An aspartate in a loop of bacterial metallo-beta-lactamase domain-containing protein 1 was the most distinctive residue of the target site, engaging a 70-residue minibinder through both its carboxylate and its backbone. All structures here were predicted, and every statement about binding rests on computed assessments of their interfaces, not on measurement.

Target sequence: MAEVKILLAGYLEEDNAEGGLRPNITMVRDENLVMIVDPGLLKDQQLLIEKLAEENLTVADVNVVCVTHSHMDHYRNIGMFTRAKALDHWGLWDKDQLTEGIERLTKDIKIIKTPGHSYDGITMLVNTDQGVVAICGDVFWKENFPVDDPYASDKAKLAQSRKKVLELADYVIPGHGTMF

Starting binder sequence: RPNFEKAKDDGANVSPALVRLMRREVRLLRLELLERGIIPRSDDIGKVEKMTAPQAYDTIEFFYRLLAEN

Predicted starting complex, target first:
């Protein structure tokens, strides 16, 4: 079974008295896999380094980074993880080589396509001892929000992706809000 | 529609797996109601991930009634 933990809680500009924008930056561990999902906007990179250290990890221990979709706020700091392979909707990038169409990273981690907020959205479905956790990026920005996504690339596909996530997961880690 | 009658009176006899399926159904029904504009986003049913089986059952039945009435 894999382990999932939000290392740094995300927020939207309107939910933060000082403004600012941050995705949920989520760790997934399974056997020798150490994955960071959406290492995006950060006020200070040291915040993430400290959260990794609390888990007895360094930046160098991270062997996969995942980008749920190609919006700046979700990938701004992928460059911190110079040893990691990168996972996106194309597949798994090892330096300059791409393995296309990755649907599983481990027996406990499945990748599904969830377009609509952006054309390139993906969701991690992670088997944990508490149930299936979906790490879905901006399929949902937060619980039940937004009902109508004003920035969606394709609202019909987003509606389909939302149903797919909720059909397959017991818990959802959204782009910017608490797990629900 | 799935049959959750076992959860009707108390959750002591309901497996954790069945409770998780009921919570999924709550989330799916809520999404449908929100998309149709039948309920507002501000409608507070509590934290779905913490619902007991009887709470989830009552919520599912209420949501099906709303769908049938609209």
């Amino acid at each position: 079974m894999a382990e999932v933990k939000i290392l740094l809680a995300g927020y939207l500009e309107e939910d933060n008295a000082e403004g600012g924008l941050r995705p949920n930056i989520t760790m997934v561990r399974d056997e020798n896999l150490v994955m960071i999902v959406d290492p995006g906007l950060l006020k200070d990179q040291q915040l993430l380094i400290e959260k990794l250290a609390e888990e007895n990890l360094t930046v160098a221990d991270v062997n996969v980074v995942c980008v749920t979709h190609s919006h700046m706020d979700h990938y701004r700091n992928i460059g911190m993880f110079t040893r990691a392979k990168a996972l996106d909707h194309w597949g798994l990038w090892d330096k300059d080589q791409l393995t296309e169409g990755i649907e599983r990273l481990t027996k406990d981690i499945k990748i599904i396509k969830t377009p609509g907020h952006s054309y390139d959205g993906i969701t991690m479905l992670v088997n944990t001892d508490q149930g299936v956790v979906a790490i879905c990026g901006d399929v949902f920005w937060k619980e039940n929000f937004p009902v109508d996504d004003p920035y969606a690339s394709d609202k019909a596909k987003l509606a389909q992706s939302r149903k797919k996530v909720l059909e397959l997961a017991d818990y959802v880690i959204p782009g910017h809000g608490t797990m629900f | 529609r799935p049959n959750f009658e076992k959860a009707k009176d108390d959750g002591a006899n309901v497996s954790p797996a069945l409770v998780r399926l009921m919570r999924r159904e709550v989330r799916l029904l809520r999404l449908e109601l929100l998309e149709r504009g039948i309920i507002p986003r501000s409608d507070d049913i509590g934290k779905v991930e913490k619902m007991t089986a009887p709470q989830a059952y009552d919520t599912i039945e209420f949501f099906y009634r709303l769908l049938a009435e609209n």

The aspartate, target Asp170, lay against the binder's second helix, forming salt bridges with binder Arg20 and Arg24 and a backbone hydrogen bond with binder Arg27. Further along, binder Leu28 and Leu31 rested on the target helix around Leu166, while binder Arg30, Leu34 and Arg41 met the target loop containing Glu143 and Asn144. Each design carried one new mutation and was compared with the baseline, meaning the best design up to that point.

## Design 1: Leu28Lys

Once Leu28Lys was made, the binder was predicted to grip the target more loosely than the baseline did. Binder Leu28, in the second helix, had packed against target Lys163, Leu166 and Glu167. The lysine kept the latter two contacts and formed a salt bridge with Glu167, and binder Leu31 gained contact with target Phe140, but the packing against Lys163 disappeared. The new ion pair apparently did not compensate for losing leucine's nonpolar fit against the target helix.

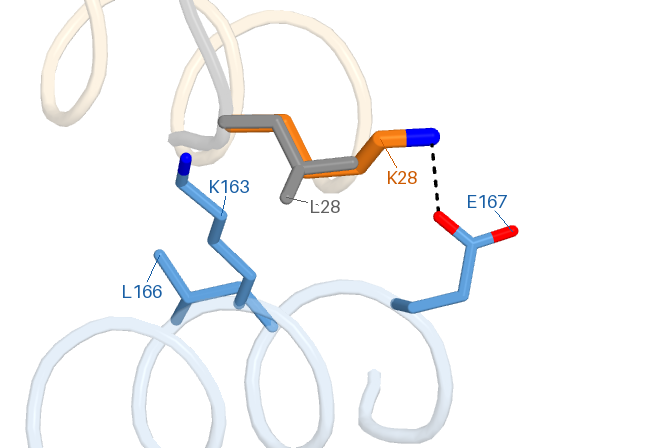
Close-up of Leu28Lys, with the old side chain in gray, the new one in orange, and target Lys163, Leu166 and Glu167 in blue. Throughout, dashed lines are the polar contacts of just the one model drawn; some don't hold up in repeat predictions, and the text doesn't count them.

## Design 2: Arg23Gln

Variant Arg23Gln was annotated as strongly affinity-lowering in the prediction. Binder Arg23, also in the second helix, had only grazed target Tyr171, and the glutamine made no persistent contact. The binder nevertheless shifted. Its Arg20 exchanged its salt bridge and packing with target Asp170 for a hydrogen bond to that residue's backbone and contact with Tyr171. Binder Arg24 lost its hydrogen bond to the target Leu168 backbone, and binder Arg27 gained a salt bridge with target Glu143. Arg23 may therefore have helped indirectly to keep its neighbours in register.

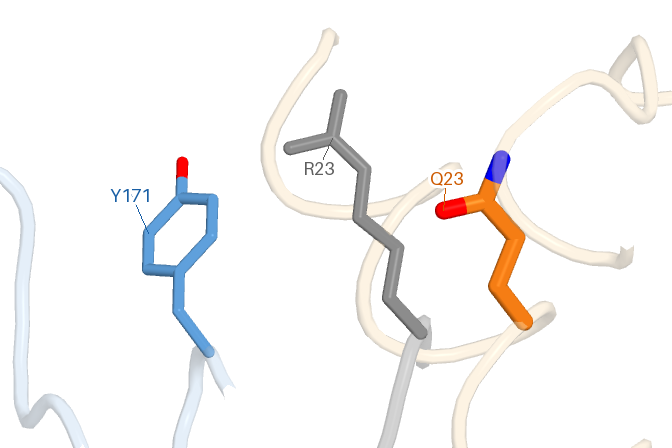
Close-up of Arg23Gln with target Tyr171.

## Design 3: Arg30Glu

With Arg30Glu in place, the binder was predicted to underperform the baseline by a wide margin. From the second helix, binder Arg30 had formed a salt bridge with target Glu143 and packed against Asn144. The mutant could not be placed reliably on the target. Reversing the charge would have set one carboxylate against another, plausibly turning an attraction into a repulsion.

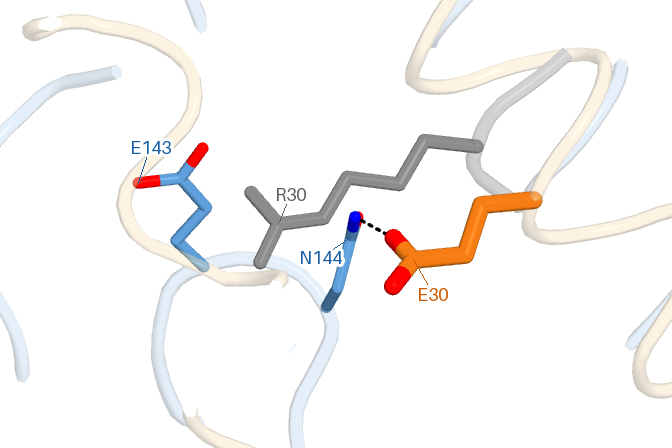
Close-up of Arg30Glu with target Glu143 and Asn144.

## Design 4: Arg30Tyr

After Arg30Tyr, the binder was expected to hold the target far more loosely than the baseline did. No well-defined binding mode replaced the one in which binder Arg30 had met target Glu143 and Asn144. Tyrosine can pack and form hydrogen bonds but carries no positive charge. Together with the glutamate result, this suggested that avoiding repulsion was not enough and that the loop favored a long, cationic partner.

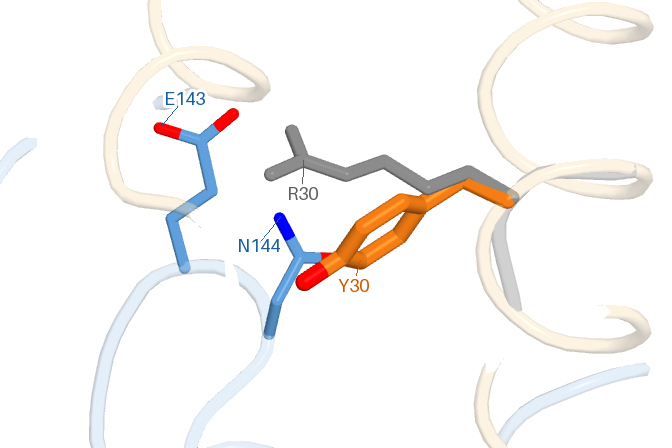
Close-up of Arg30Tyr, with the variant laid onto the earlier design's pose beside target Glu143 and Asn144.

## Design 5: Arg41Val

Variant Arg41Val was computed to be roughly affinity-preserving, and the baseline was retained. Arg41, in a binder loop, had hydrogen-bonded to the backbone of target Glu143 and Asn144 and leaned on Phe145, while sitting near the like charge of Lys142. Valine only brushed target Asn144 and Val147, and binder Arg24 lost its packing against target Asp170. Relief of the repulsion may have offset the lost contacts, or those contacts may have contributed little.

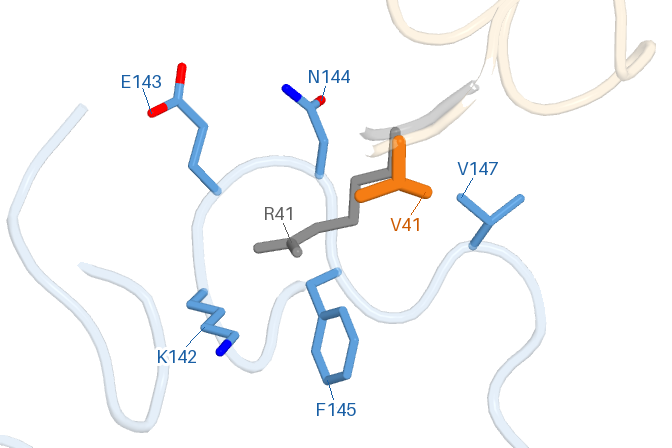
Close-up of Arg41Val with target Lys142, Glu143, Asn144, Phe145 and Val147.

## Design 6: Arg20Asn

Carrying Arg20Asn, the binder underperformed the baseline in the prediction. Binder Arg20, early in the second helix, had both packed against target Asp170 and paired with its charge. The shorter, neutral asparagine preserved the packing but not the salt bridge, which pointed to that bridge as a useful part of the contact.

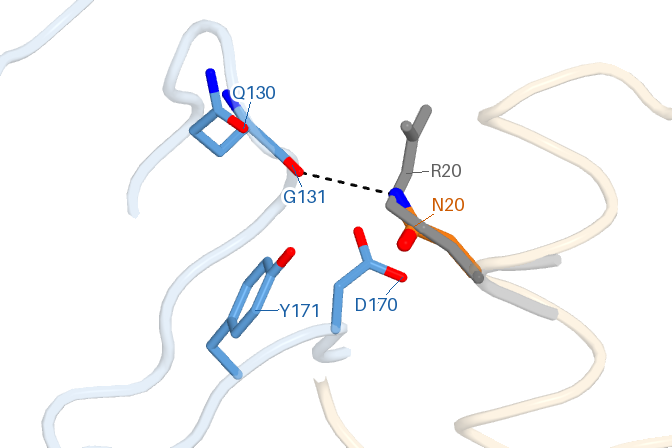
Close-up of Arg20Asn with target Gln130, Gly131, Asp170 and Tyr171.

## Design 7: Glu35Phe

Once Glu35Phe was introduced, the modelled grip on the target was much weaker than that of the baseline. Binder Glu35, late in the second helix, had made only glancing contact with target Ala159, yet the phenylalanine variant had no dependable position on the target. The mutation removed a charge and added aromatic bulk, but so slight an original contact did not explain the size of the loss.

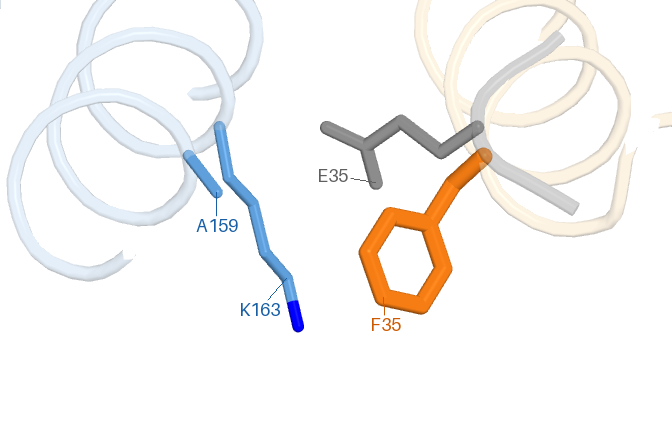
Close-up of Glu35Phe with target Ala159 and Lys163.

## Design 8: Arg24Val

Variant Arg24Val was predicted to be sharply affinity-lowering. Binder Arg24 had reached from the second helix to hydrogen-bond with the backbone of target Glu167, Leu168 and Ala169. It had also packed along Leu168 to Asp170 and formed a salt bridge with Asp170. With valine, the binder's placement became uncertain. Backbone carbonyls exposed at the end of a helix are good partners for a guanidinium group, and a short side chain without donors presumably could not substitute.

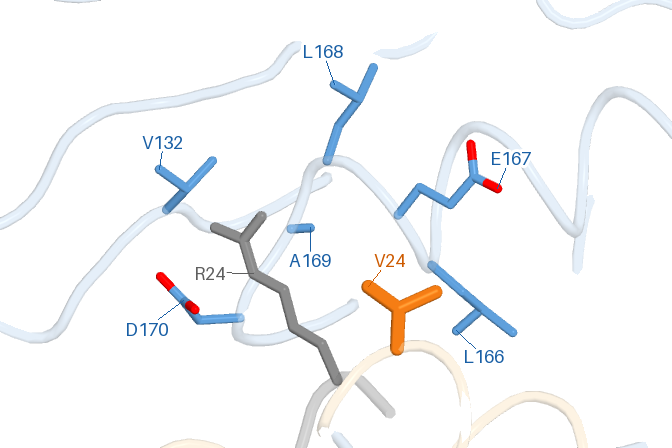
Close-up of Arg24Val with target Val132 and Leu166 through Asp170.

## Design 9: Leu28Phe

With Leu28Phe in place, the binder fell far below the baseline in predicted binding. Whereas binder Leu28 had rested on target Lys163, Leu166 and Glu167, the phenylalanine lay against target Arg104 and Lys107 in a different pose. Hydrophobicity alone thus seemed insufficient, perhaps because the rigid ring fitted poorly where leucine had sat.

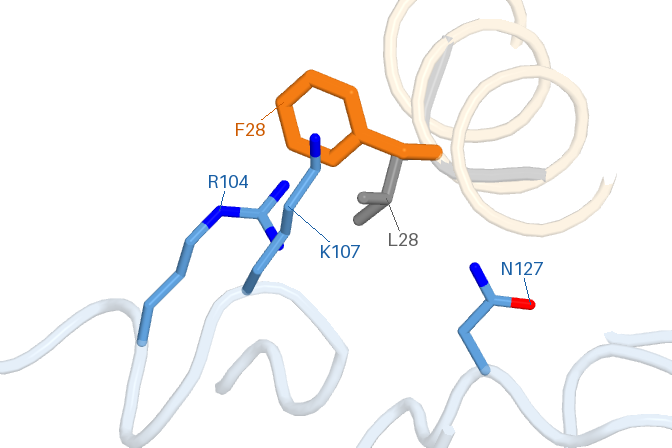
Close-up of Leu28Phe, with the old binder laid onto the new pose beside target Arg104, Lys107 and Asn127.

## Design 10: Glu35Asp

After Glu35Asp, the binder was predicted to grip the target far more loosely than the baseline did. Aspartate, like the glutamate before it, only skimmed target Ala159, so the contacts offered no explanation. Because the charge was conserved, loss of charge could not account for both this result and that of phenylalanine. Aspartate's shorter reach or lower helix propensity may have contributed here.

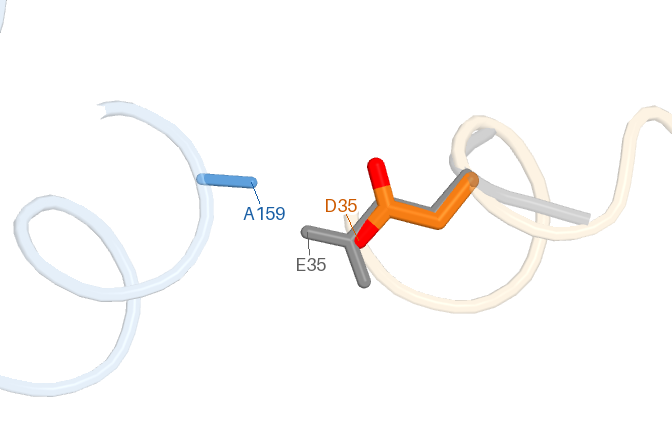
Close-up of Glu35Asp, with the old binder laid onto the new pose beside target Ala159.

## Design 11: Leu28Gln

Variant Leu28Gln was classed by the computation as strongly affinity-lowering. The packing of binder Leu28 against target Lys163, Leu166 and Glu167 gave way to a complex with no clearly defined arrangement. Glutamine is close to leucine in size but polar. Taken with lysine and phenylalanine, it suggested that this patch called for both nonpolar character and a leucine-like shape.

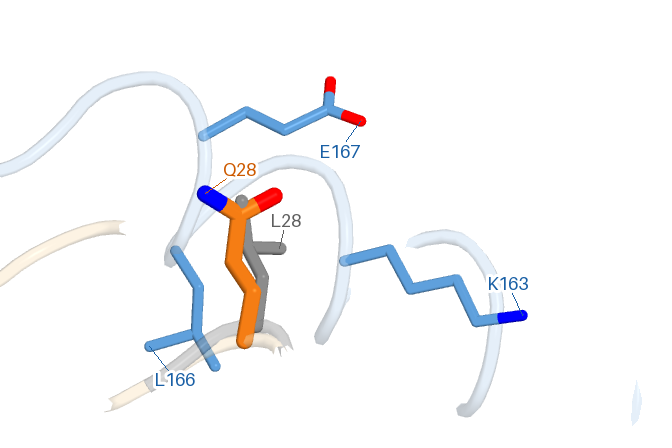
Close-up of Leu28Gln with target Lys163, Leu166 and Glu167.

## Design 12: Arg27Lys

With Arg27Lys in place, the binder was predicted to outperform the baseline, and the mutation was carried forward. In the middle of the second helix, binder Arg27 had packed against target Leu166 and hydrogen-bonded to the Asp170 backbone. Lysine kept both interactions and added a hydrogen bond to the backbone of target Phe180, although binder Arg24 lost its bond to the target Leu168 backbone. The compact ammonium group may have fitted between the backbone carbonyls better than the broad guanidinium had.

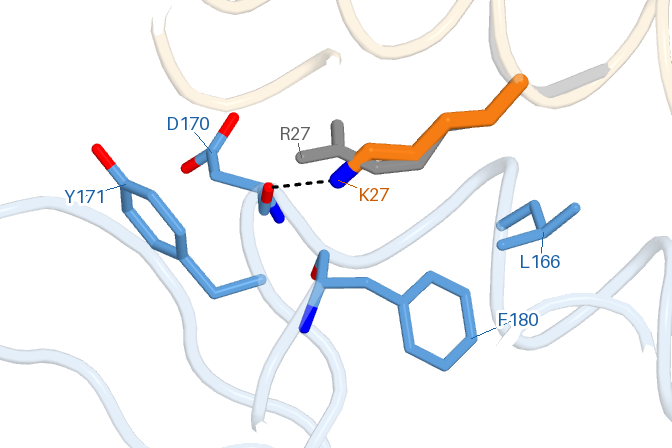
Close-up of Arg27Lys with target Leu166, Asp170, Tyr171 and Phe180.

## Design 13: Arg20Lys

Once Arg20Lys was added, the binder was expected to hold the target less tightly than the new baseline did. Lysine still packed against target Asp170 but lacked arginine's salt bridge, instead hydrogen-bonding to the backbone of target Gln130. Binder Arg30 also gained packing against target Asn144. As with asparagine, the decline accompanied loss of the ion pair, implying that this position needed arginine's reach and geometry as well as its charge.

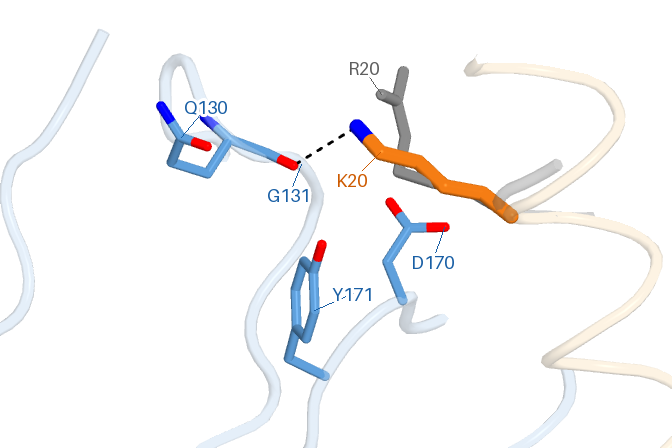
Close-up of Arg20Lys with target Gln130, Gly131, Asp170 and Tyr171.

## Design 14: Asp43Phe

Variant Asp43Phe was predicted to be affinity-enhancing and became the baseline, with Arg27Lys retained. Neither side chain at this binder loop position made lasting contact with the target. Elsewhere, binder Lys27 gained packing against target Phe180, as did binder Arg30 against target Glu143. Binder Arg41 lost its hydrogen bond to the target Asn144 backbone and its contact with Val147. The benefit was presumably indirect, perhaps arising from an altered loop or from less negative charge near an acidic site, but the contacts did not establish a cause.

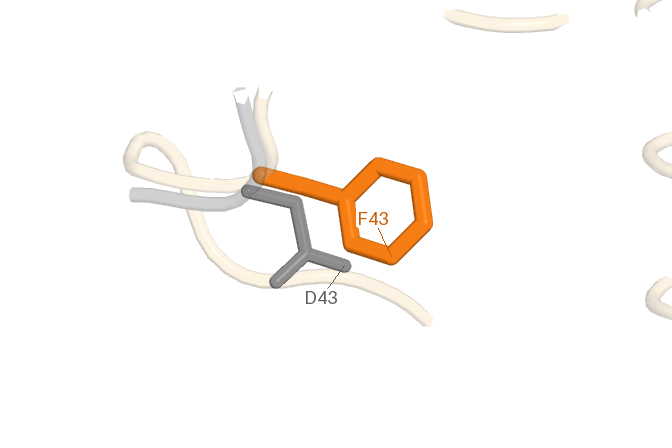
Close-up of Asp43Phe, with no target residue near enough to be drawn.

## Design 15: Glu35Lys

Bearing Glu35Lys, the binder greatly underperformed the baseline in the prediction. Binder Glu35 had scarcely reached target Ala159, and with lysine the binder could no longer be positioned with confidence. Aromatic, shorter acidic and basic replacements had all fared much worse than glutamate, for reasons the interface contacts did not reveal.

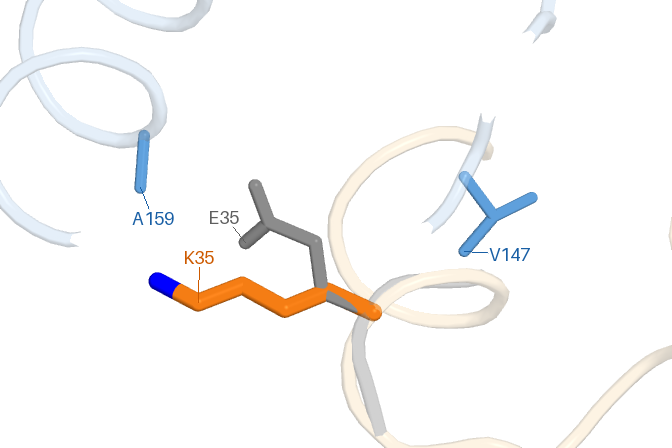
Close-up of Glu35Lys, with the variant laid onto the earlier design's pose beside target Val147 and Ala159.

## Final design and preferences of the site

The best design combined Arg27Lys and Asp43Phe. It was predicted to bind far better than the starting binder, and its interface was modelled with confidence.

Final binder sequence: RPNFEKAKDDGANVSPALVRLMRREVKLLRLELLERGIIPRSFDIGKVEKMTAPQAYDTIEFFYRLLAEN

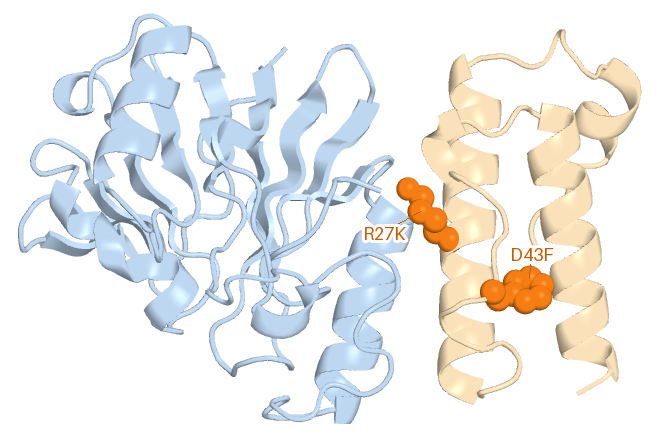
The whole final complex, with the target in pale blue, the binder in pale orange, and the side chains changed by Arg27Lys and Asp43Phe as orange spheres.

Overall, the predictions favored a binder helix with basic side chains around a leucine patch. Binder positions 20 and 24 called for arginine to pair with target Asp170, with Arg24 also bonding to the backbone at the end of the target helix. Lysine was preferred at position 27, between target Leu166, Asp170 and Phe180, and arginine at position 30, opposite target Glu143. Leucine suited position 28 against the target helix, while binder Leu31, Leu34 and Glu49 supplied further packing but were not varied. In the binder loop, position 41 tolerated valine and position 43 favored phenylalanine over aspartate.

The predictions disfavored removing the salt bridges to target Asp170 or Glu143, and placing a charged, polar or aromatic side chain at binder position 28. They also argued against treating lysine and arginine as interchangeable, and against replacing binder Arg23 or Glu35 merely because they made little contact with the target.